The starting design is a 79-residue minibinder that lays its second helix across a mostly helical face of the target, a hemerythrin-like domain-containing protein from Rhodospirillales. All structures and binding effects here are computed predictions, not experimental findings.

Target sequence: MATWLEEQWKSGDPVIDSEHQKLHQMIASMAAVVRNDPGLGLADEAIEVLHDRMRIHFRMEEQLAARLGPDTVAQLKEDHLRLMALLVPVREAIRNRDPNLARESIEHFHRELDRHDREMDIPLFRTMVAGARP

Starting binder: GRERRKRRRIRRLKRRVREARRALKAWKRELPRLRRRWRRAGLGEEALAALEEEGENTLAYHEGKYILLESIVEFYEAQ

Predicted complex (target, then binder):
């Protein structure tokens, strides 16, 4: 059972929680693929899809968080930009056909996303879900 | 145009999903048989551990490939 299905990894928003599960599963699968895929052809396609999915996901979170005030949204945007920048080394390692560096870069991105979700995303969206209940 | 190219890409990806699923199922059947052969072959501990690790890595690769291709198809279909 994937750890992101456990209660401590859920915000209570079904759209956010579903996207978190899918994104974390995709990232883990990508790490497994680059380890053993000698051409990195699938990884080459997958990194662009992952980039686009992450960007869309982050934009949705920023729009939802807007009602928490500009300081909170700015904090969220800043961390999202940091995370998106961590995909640059992943893309470059894949372009250079360096599977070890690609795996290391993907795993680093994944650890940083785990920390972001645990420490920032989930607490924020739990607060929003609780506050929206009359 | 763009819509036709997108549809052709999705069809090619779905063929790859089916192939990946079949390969995963085949490996899930074959790996236990290989592990029994390795254990019966009288290999040293280090050689056996290396083969066991390679088998698990290959399984993870096939699982990852199937999941990743499904994720890509899902993304394109949602666009």

Each candidate mutates the incumbent, the best binder so far, which stays in place unless bettered.

## Tyr61Phe and Leu68Lys

Tyr61 rests on target Val33, Asn36 and Asp37, and Leu68 sits among target Met26, Met30, Val33, Leu42 and Ala46. Does the Tyr61Phe, Leu68Lys candidate bind less or more avidly?

Far less avidly, by prediction, and no reliable binding pose emerges. Burying a charge in a hydrophobic patch is the likely cause, though the two mutations are not separated.

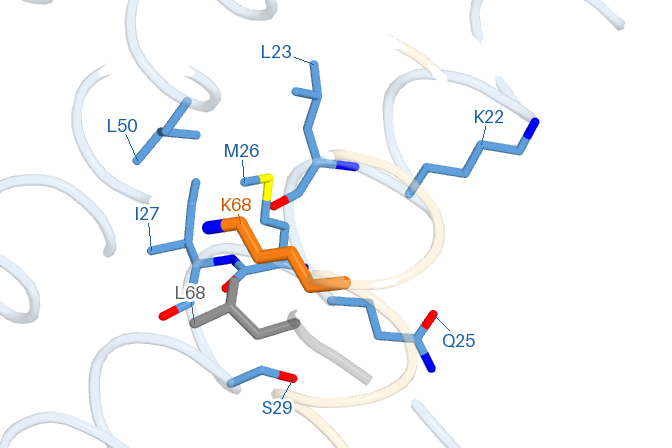
Leu68Lys overlaid on the earlier pose, old side chain gray and new orange, with target residues including Met26 and Ser29 in blue. The close-ups each come from a single predicted structure, whose polar contacts are dashed; the description keeps to bonds found in a majority of the models.

## Lys65Ala

Lys65 leans on target Leu42. Does Lys65Ala weaken the interaction?

No, the modelled interaction is essentially unaffected. Alanine only grazes target Val33 and Leu42, suggesting that the lysine's contact adds little.

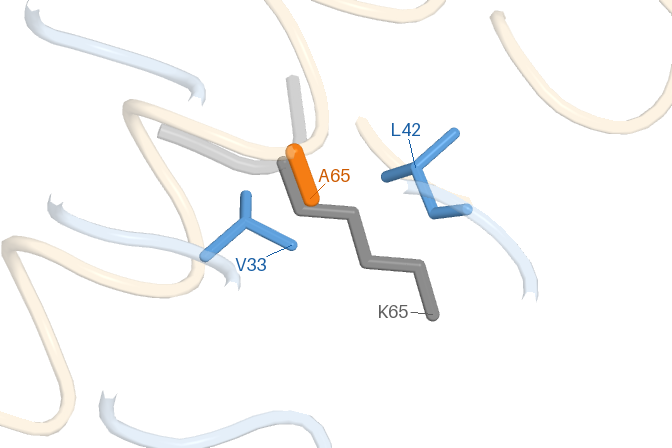
Lys65Ala beside target Val33 and Leu42.

## Asn57His

Asn57 touches target Arg35 and has a backbone hydrogen bond with target Asn36. Is Asn57His favourable?

It is predicted to be neutral. Histidine just brushes Asn36, while binder Glu74 gains a salt bridge to target Arg53, so the lost contacts may be minor or offset.

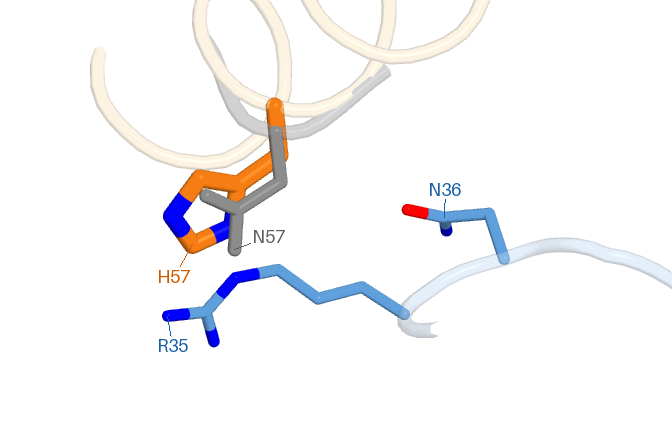
Asn57His beside target Arg35 and Asn36.

## Ser71Gln and Phe75Glu

Ser71 meets target Met26, and Phe75 covers target Val49, Asp52, Arg53 and Ile56. Do Ser71Gln and Phe75Glu make binding less or more avid?

Less avid, in the model. Gln71 keeps Met26 and adds backbone hydrogen bonds with target Lys22 and Arg53, while binder Glu74 and Glu75 both form salt bridges to Arg53. However, Glu75 packs only against Val49, which binder Ile72 and Tyr76 lose. The polar gains probably cannot repay the lost hydrophobic packing.

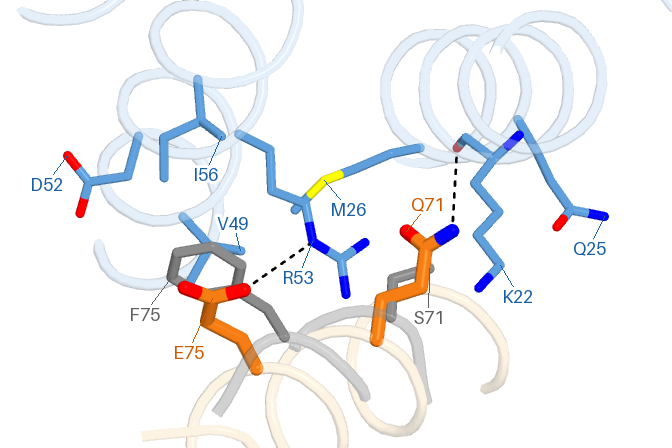
Ser71Gln and Phe75Glu with target residues including Met26, Val49 and Arg53.

## Arg16Tyr and Glu74Gln

Arg16, on the binder's first helix, forms a salt bridge with target Glu45, as Glu74 does with target Lys22. Do Arg16Tyr and Glu74Gln weaken the interaction?

Yes, the predicted interaction weakens. Neither new residue keeps a steady target contact, and losing one or both charge pairs is the likely reason.

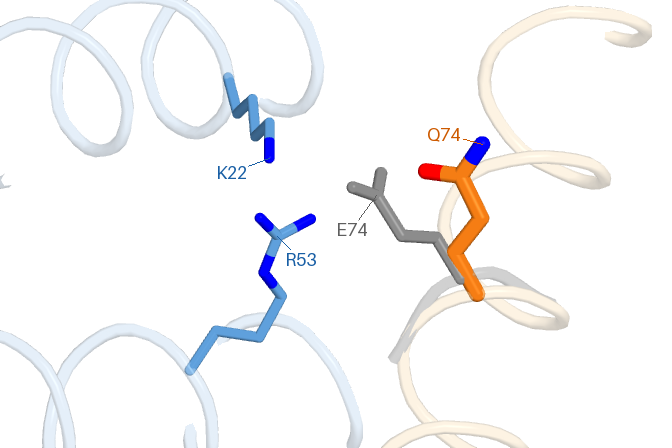
Glu74Gln with target Lys22 and Arg53.

## Leu51Ala and Lys65Ala

Leu51, on the second helix, has no lasting target contact, while Lys65 touches target Leu42. Is Leu51Ala with Lys65Ala a favourable change?

Yes, it is computed to be favourable, and both mutations enter the incumbent. Ala51 stays clear of the target, and Ala65 skims target Val33 and Leu42. Since Lys65Ala alone is neutral, the gain seems to need Leu51Ala, alone or in combination, but the contacts do not explain it.

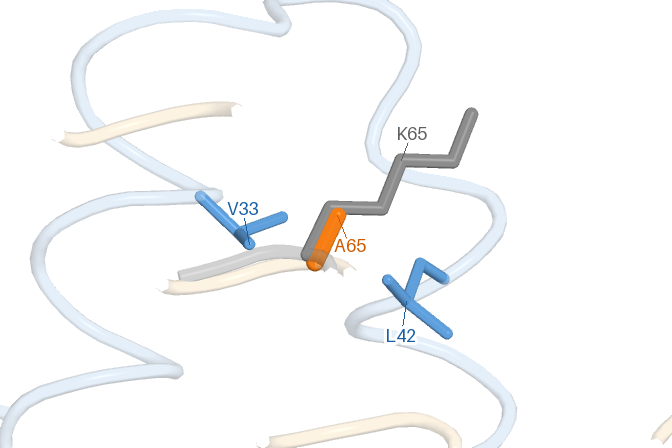
Lys65Ala near target Val33 and Leu42.

## Arg12Ala and Gly64Pro

Arg12 grazes target Glu45, and Gly64 lightly meets target Ser29 and Val33. Does the Arg12Ala, Gly64Pro candidate bind less or more avidly than the incumbent?

Far less avidly, the model predicts. Ala12 has no stable contact, Pro64 presses on target Ser29 and Ala32, and binder Tyr61 loses Val33. Proline lacks the amide hydrogen a helix needs and may distort the binding helix, though Arg12Ala could contribute.

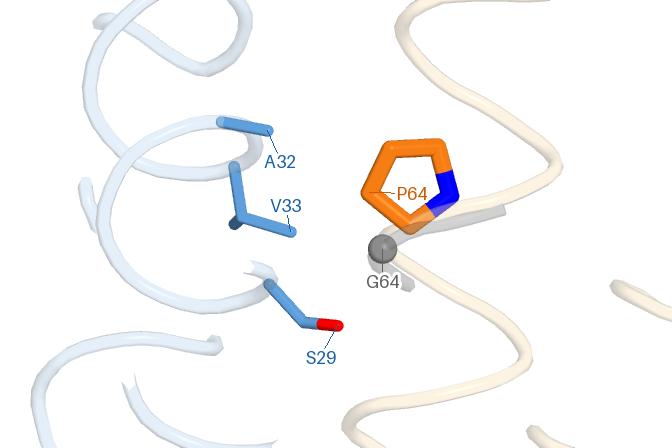
Gly64Pro with target Ser29, Ala32 and Val33.

## Asn57Tyr and Gly64His

Asn57 has its backbone hydrogen bond with target Asn36, and Gly64 skims target Ser29 and Val33. Do Asn57Tyr and Gly64His weaken the interaction?

No, predicted binding is much the same. Tyr57 only brushes target Arg35 and Asn36. His64 hydrogen-bonds to Ser29 and lies against it and target Ala32. Binder Ile67 loses Ser29, and binder Ser71 trades target Met26 for a hydrogen bond to target Arg53, so gains and losses may cancel.

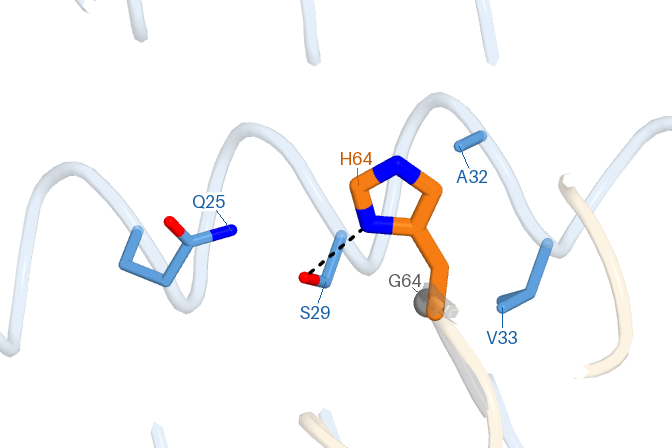
Gly64His with target Gln25, Ser29, Ala32 and Val33.

## Glu77Lys

Glu77, near the binder's C-terminus, makes no steady target contact. Is Glu77Lys favourable?

It is neither favourable nor harmful in the prediction. Lysine also leaves the target alone, which probably explains why the charge reversal is tolerated.

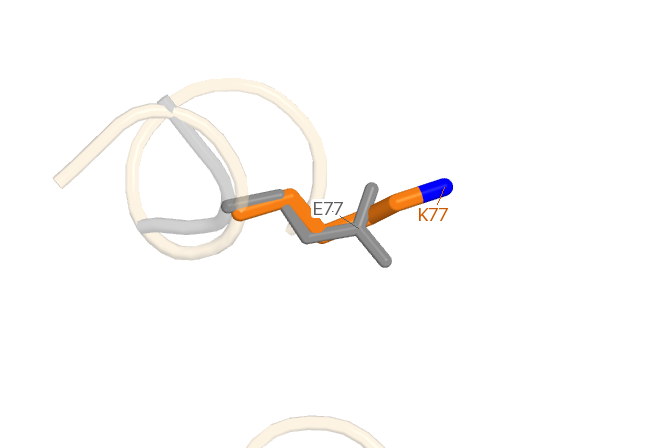
Glu77Lys, with no target residue close enough to draw.

## Arg16Tyr and Ala60Phe

Arg16 pairs with target Glu45, and Ala60 just reaches target Ala32. Do Arg16Tyr and Ala60Phe make binding less or more avid?

Far less avid, as modelled. Tyr16 loses the salt bridge, and Phe60 still only grazes Ala32. Both candidates carrying Arg16Tyr suffer, hinting that the bridge matters, but the contacts do not explain the larger drop here.

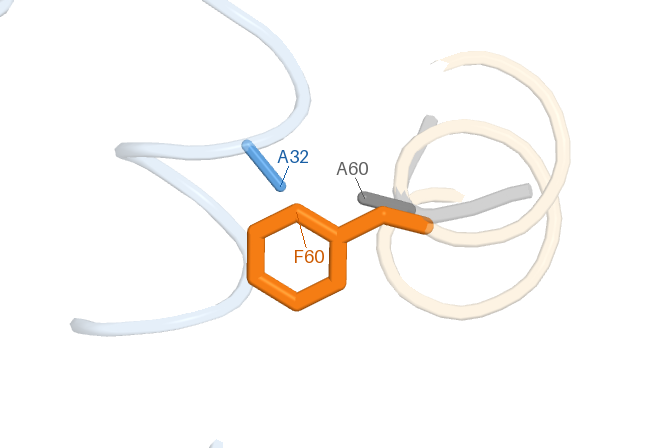
Ala60Phe beside target Ala32.

## Ile72Met

Ile72 sits against target Glu45, Ala46 and Val49. Does Ile72Met weaken the interaction?

No, the predicted interaction tightens, and Met72 joins the incumbent. It keeps Glu45 and Val49 but gives up Ala46, while binder Glu74 gains a salt bridge to target Arg53. A flexible, unbranched side chain may let the helix settle more comfortably.

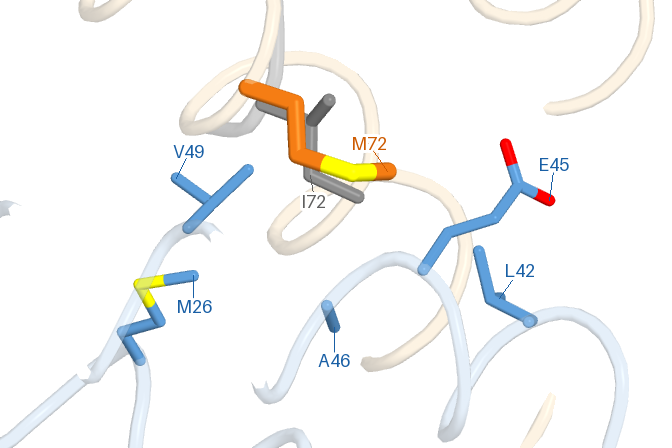
Ile72Met with target Met26, Leu42, Glu45, Ala46 and Val49.

## Asn57Phe

Asn57 now only brushes target Arg35 and Asn36. Is Asn57Phe a favourable change?

The computed effect is neutral. The ring rests on Arg35, but this contact at the rim of the interface seems to be worth little.

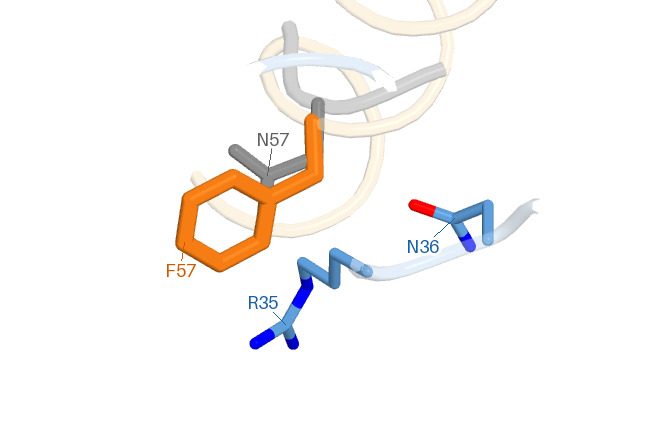
Asn57Phe beside target Arg35 and Asn36.

## Ile67Ser and Leu68Arg

Ile67 lies on target Gln25 and Ser29, and Leu68 nestles among target Met26, Ser29, Met30, Val33, Leu42 and Ala46. Does the Ile67Ser, Leu68Arg candidate bind less or more avidly?

It is expected to bind far less avidly, and the model finds no dependable pose. As with lysine, a charge at position 68 probably suits the hydrophobic patch poorly, and shrinking Ile67 may add to the cost.

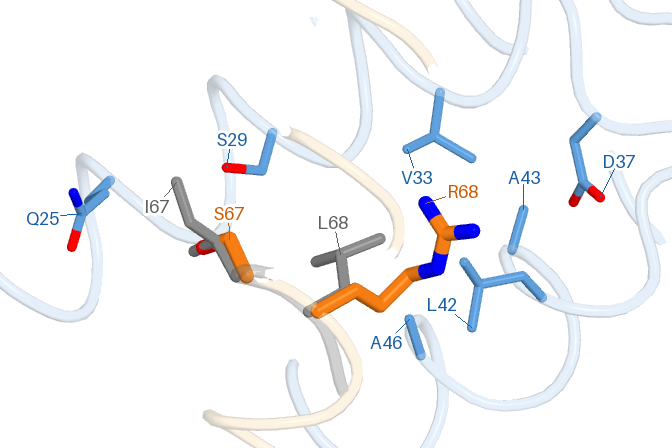
Ile67Ser and Leu68Arg overlaid on the earlier pose, with target residues including Gln25, Ser29, Val33 and Leu42.

## Ala65Trp and Leu68Met

Ala65 skims target Val33 and Leu42, beside the patch that Leu68 fills. Do Ala65Trp and Leu68Met weaken the interaction?

Yes, greatly, according to the prediction. Trp65 lies against Val33 and Leu42, while Met68 retains only target Met30, Val33 and Ala46. Target Glu45 loses binder Arg16 and engages binder Arg9 and Tyr76 instead. This suggests a shifted fit, which either mutation could cause.

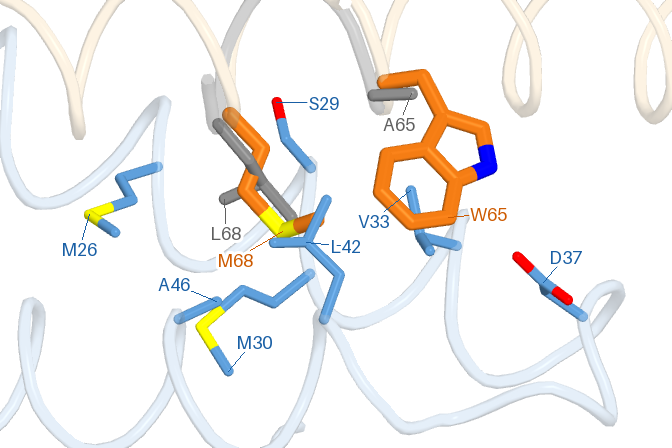
Ala65Trp and Leu68Met with target residues including Met30, Val33, Leu42 and Ala46.

## Glu3Arg and Glu45Pro

The binder's Glu3 and its own Glu45, in the first and second helices respectively, have no lasting target contacts. Are Glu3Arg and Glu45Pro favourable?

Together they are predicted to be neutral. Neither new residue engages the target, and this proline is presumably tolerated because it lies far from the binding stretch.

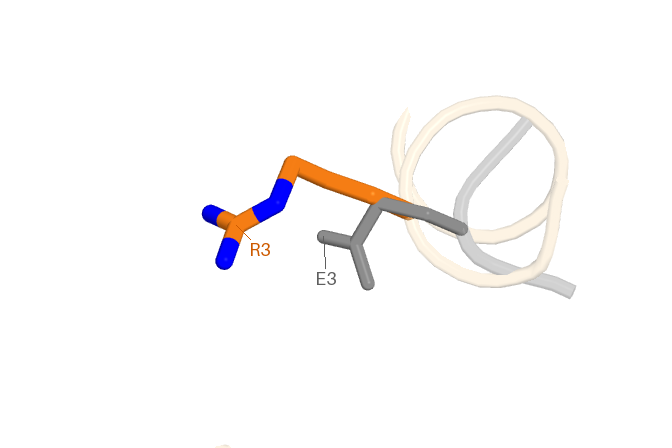
Glu3Arg, with no target residue near enough to show.

## Ala47Glu and Asn57Leu

Ala47, on the second helix, is off the interface, and Asn57 grazes target Arg35 and Asn36. Does the Ala47Glu, Asn57Leu candidate bind less or more avidly?

About equally avidly, in the model. Glu47 makes no steady contact, and Leu57 leans on Arg35, again suggesting that position 57 is permissive.

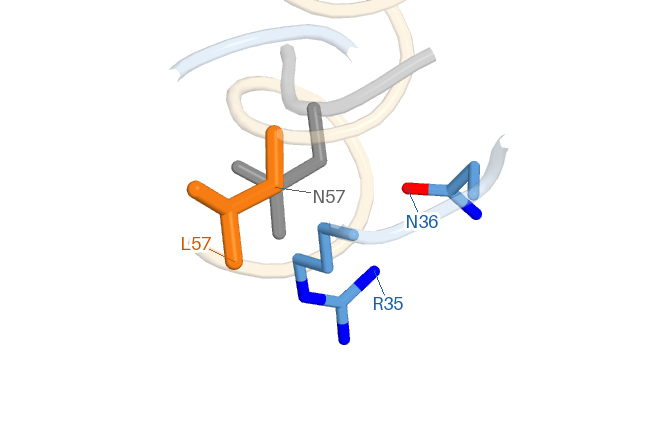
Asn57Leu beside target Arg35 and Asn36.

## What does this target want from a binder?

The best design carries Leu51Ala, Lys65Ala and Ile72Met. It is predicted to bind far better than the start, with a confidently modelled interface.

Final binder: GRERRKRRRIRRLKRRVREARRALKAWKRELPRLRRRWRRAGLGEEALAAAEEEGENTLAYHEGAYILLESMVEFYEAQ

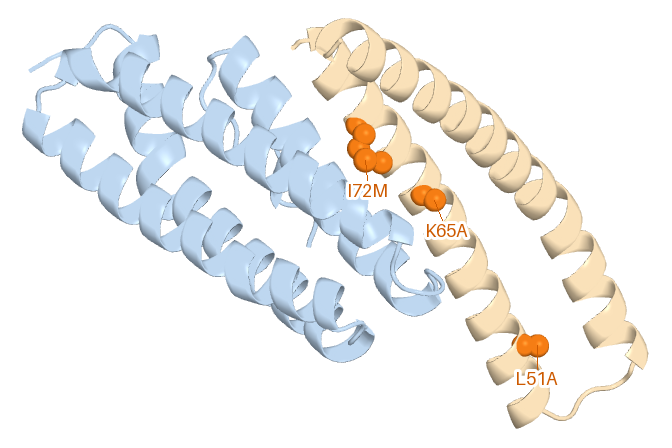
The final complex, target pale blue and binder pale orange, with Leu51Ala, Lys65Ala and Ile72Met as orange spheres.

The predictions favour a hydrophobic stripe along an unbroken helix. Binder Leu68 fills the patch around target Met26, Met30, Val33 and Leu42, while aromatic Phe75 covers target Val49 and Ile56. Between them, methionine does better than isoleucine at position 72. Binder Tyr61, Ile67, Leu69, Ser71 and Tyr76 complete the packing. At the edges, complementary charges appear useful: binder Arg16 for target Glu45, and binder Glu74 for target Lys22 and Arg53.

Binder positions 57 and 77 tolerate change, and alanines at 51 and 65 are favoured together. The predictions disfavour charge at 68 or 75, proline at 64, tryptophan at 65 paired with methionine at 68, and loss of the flanking salt bridges, although each of these warnings rests on candidates with two mutations.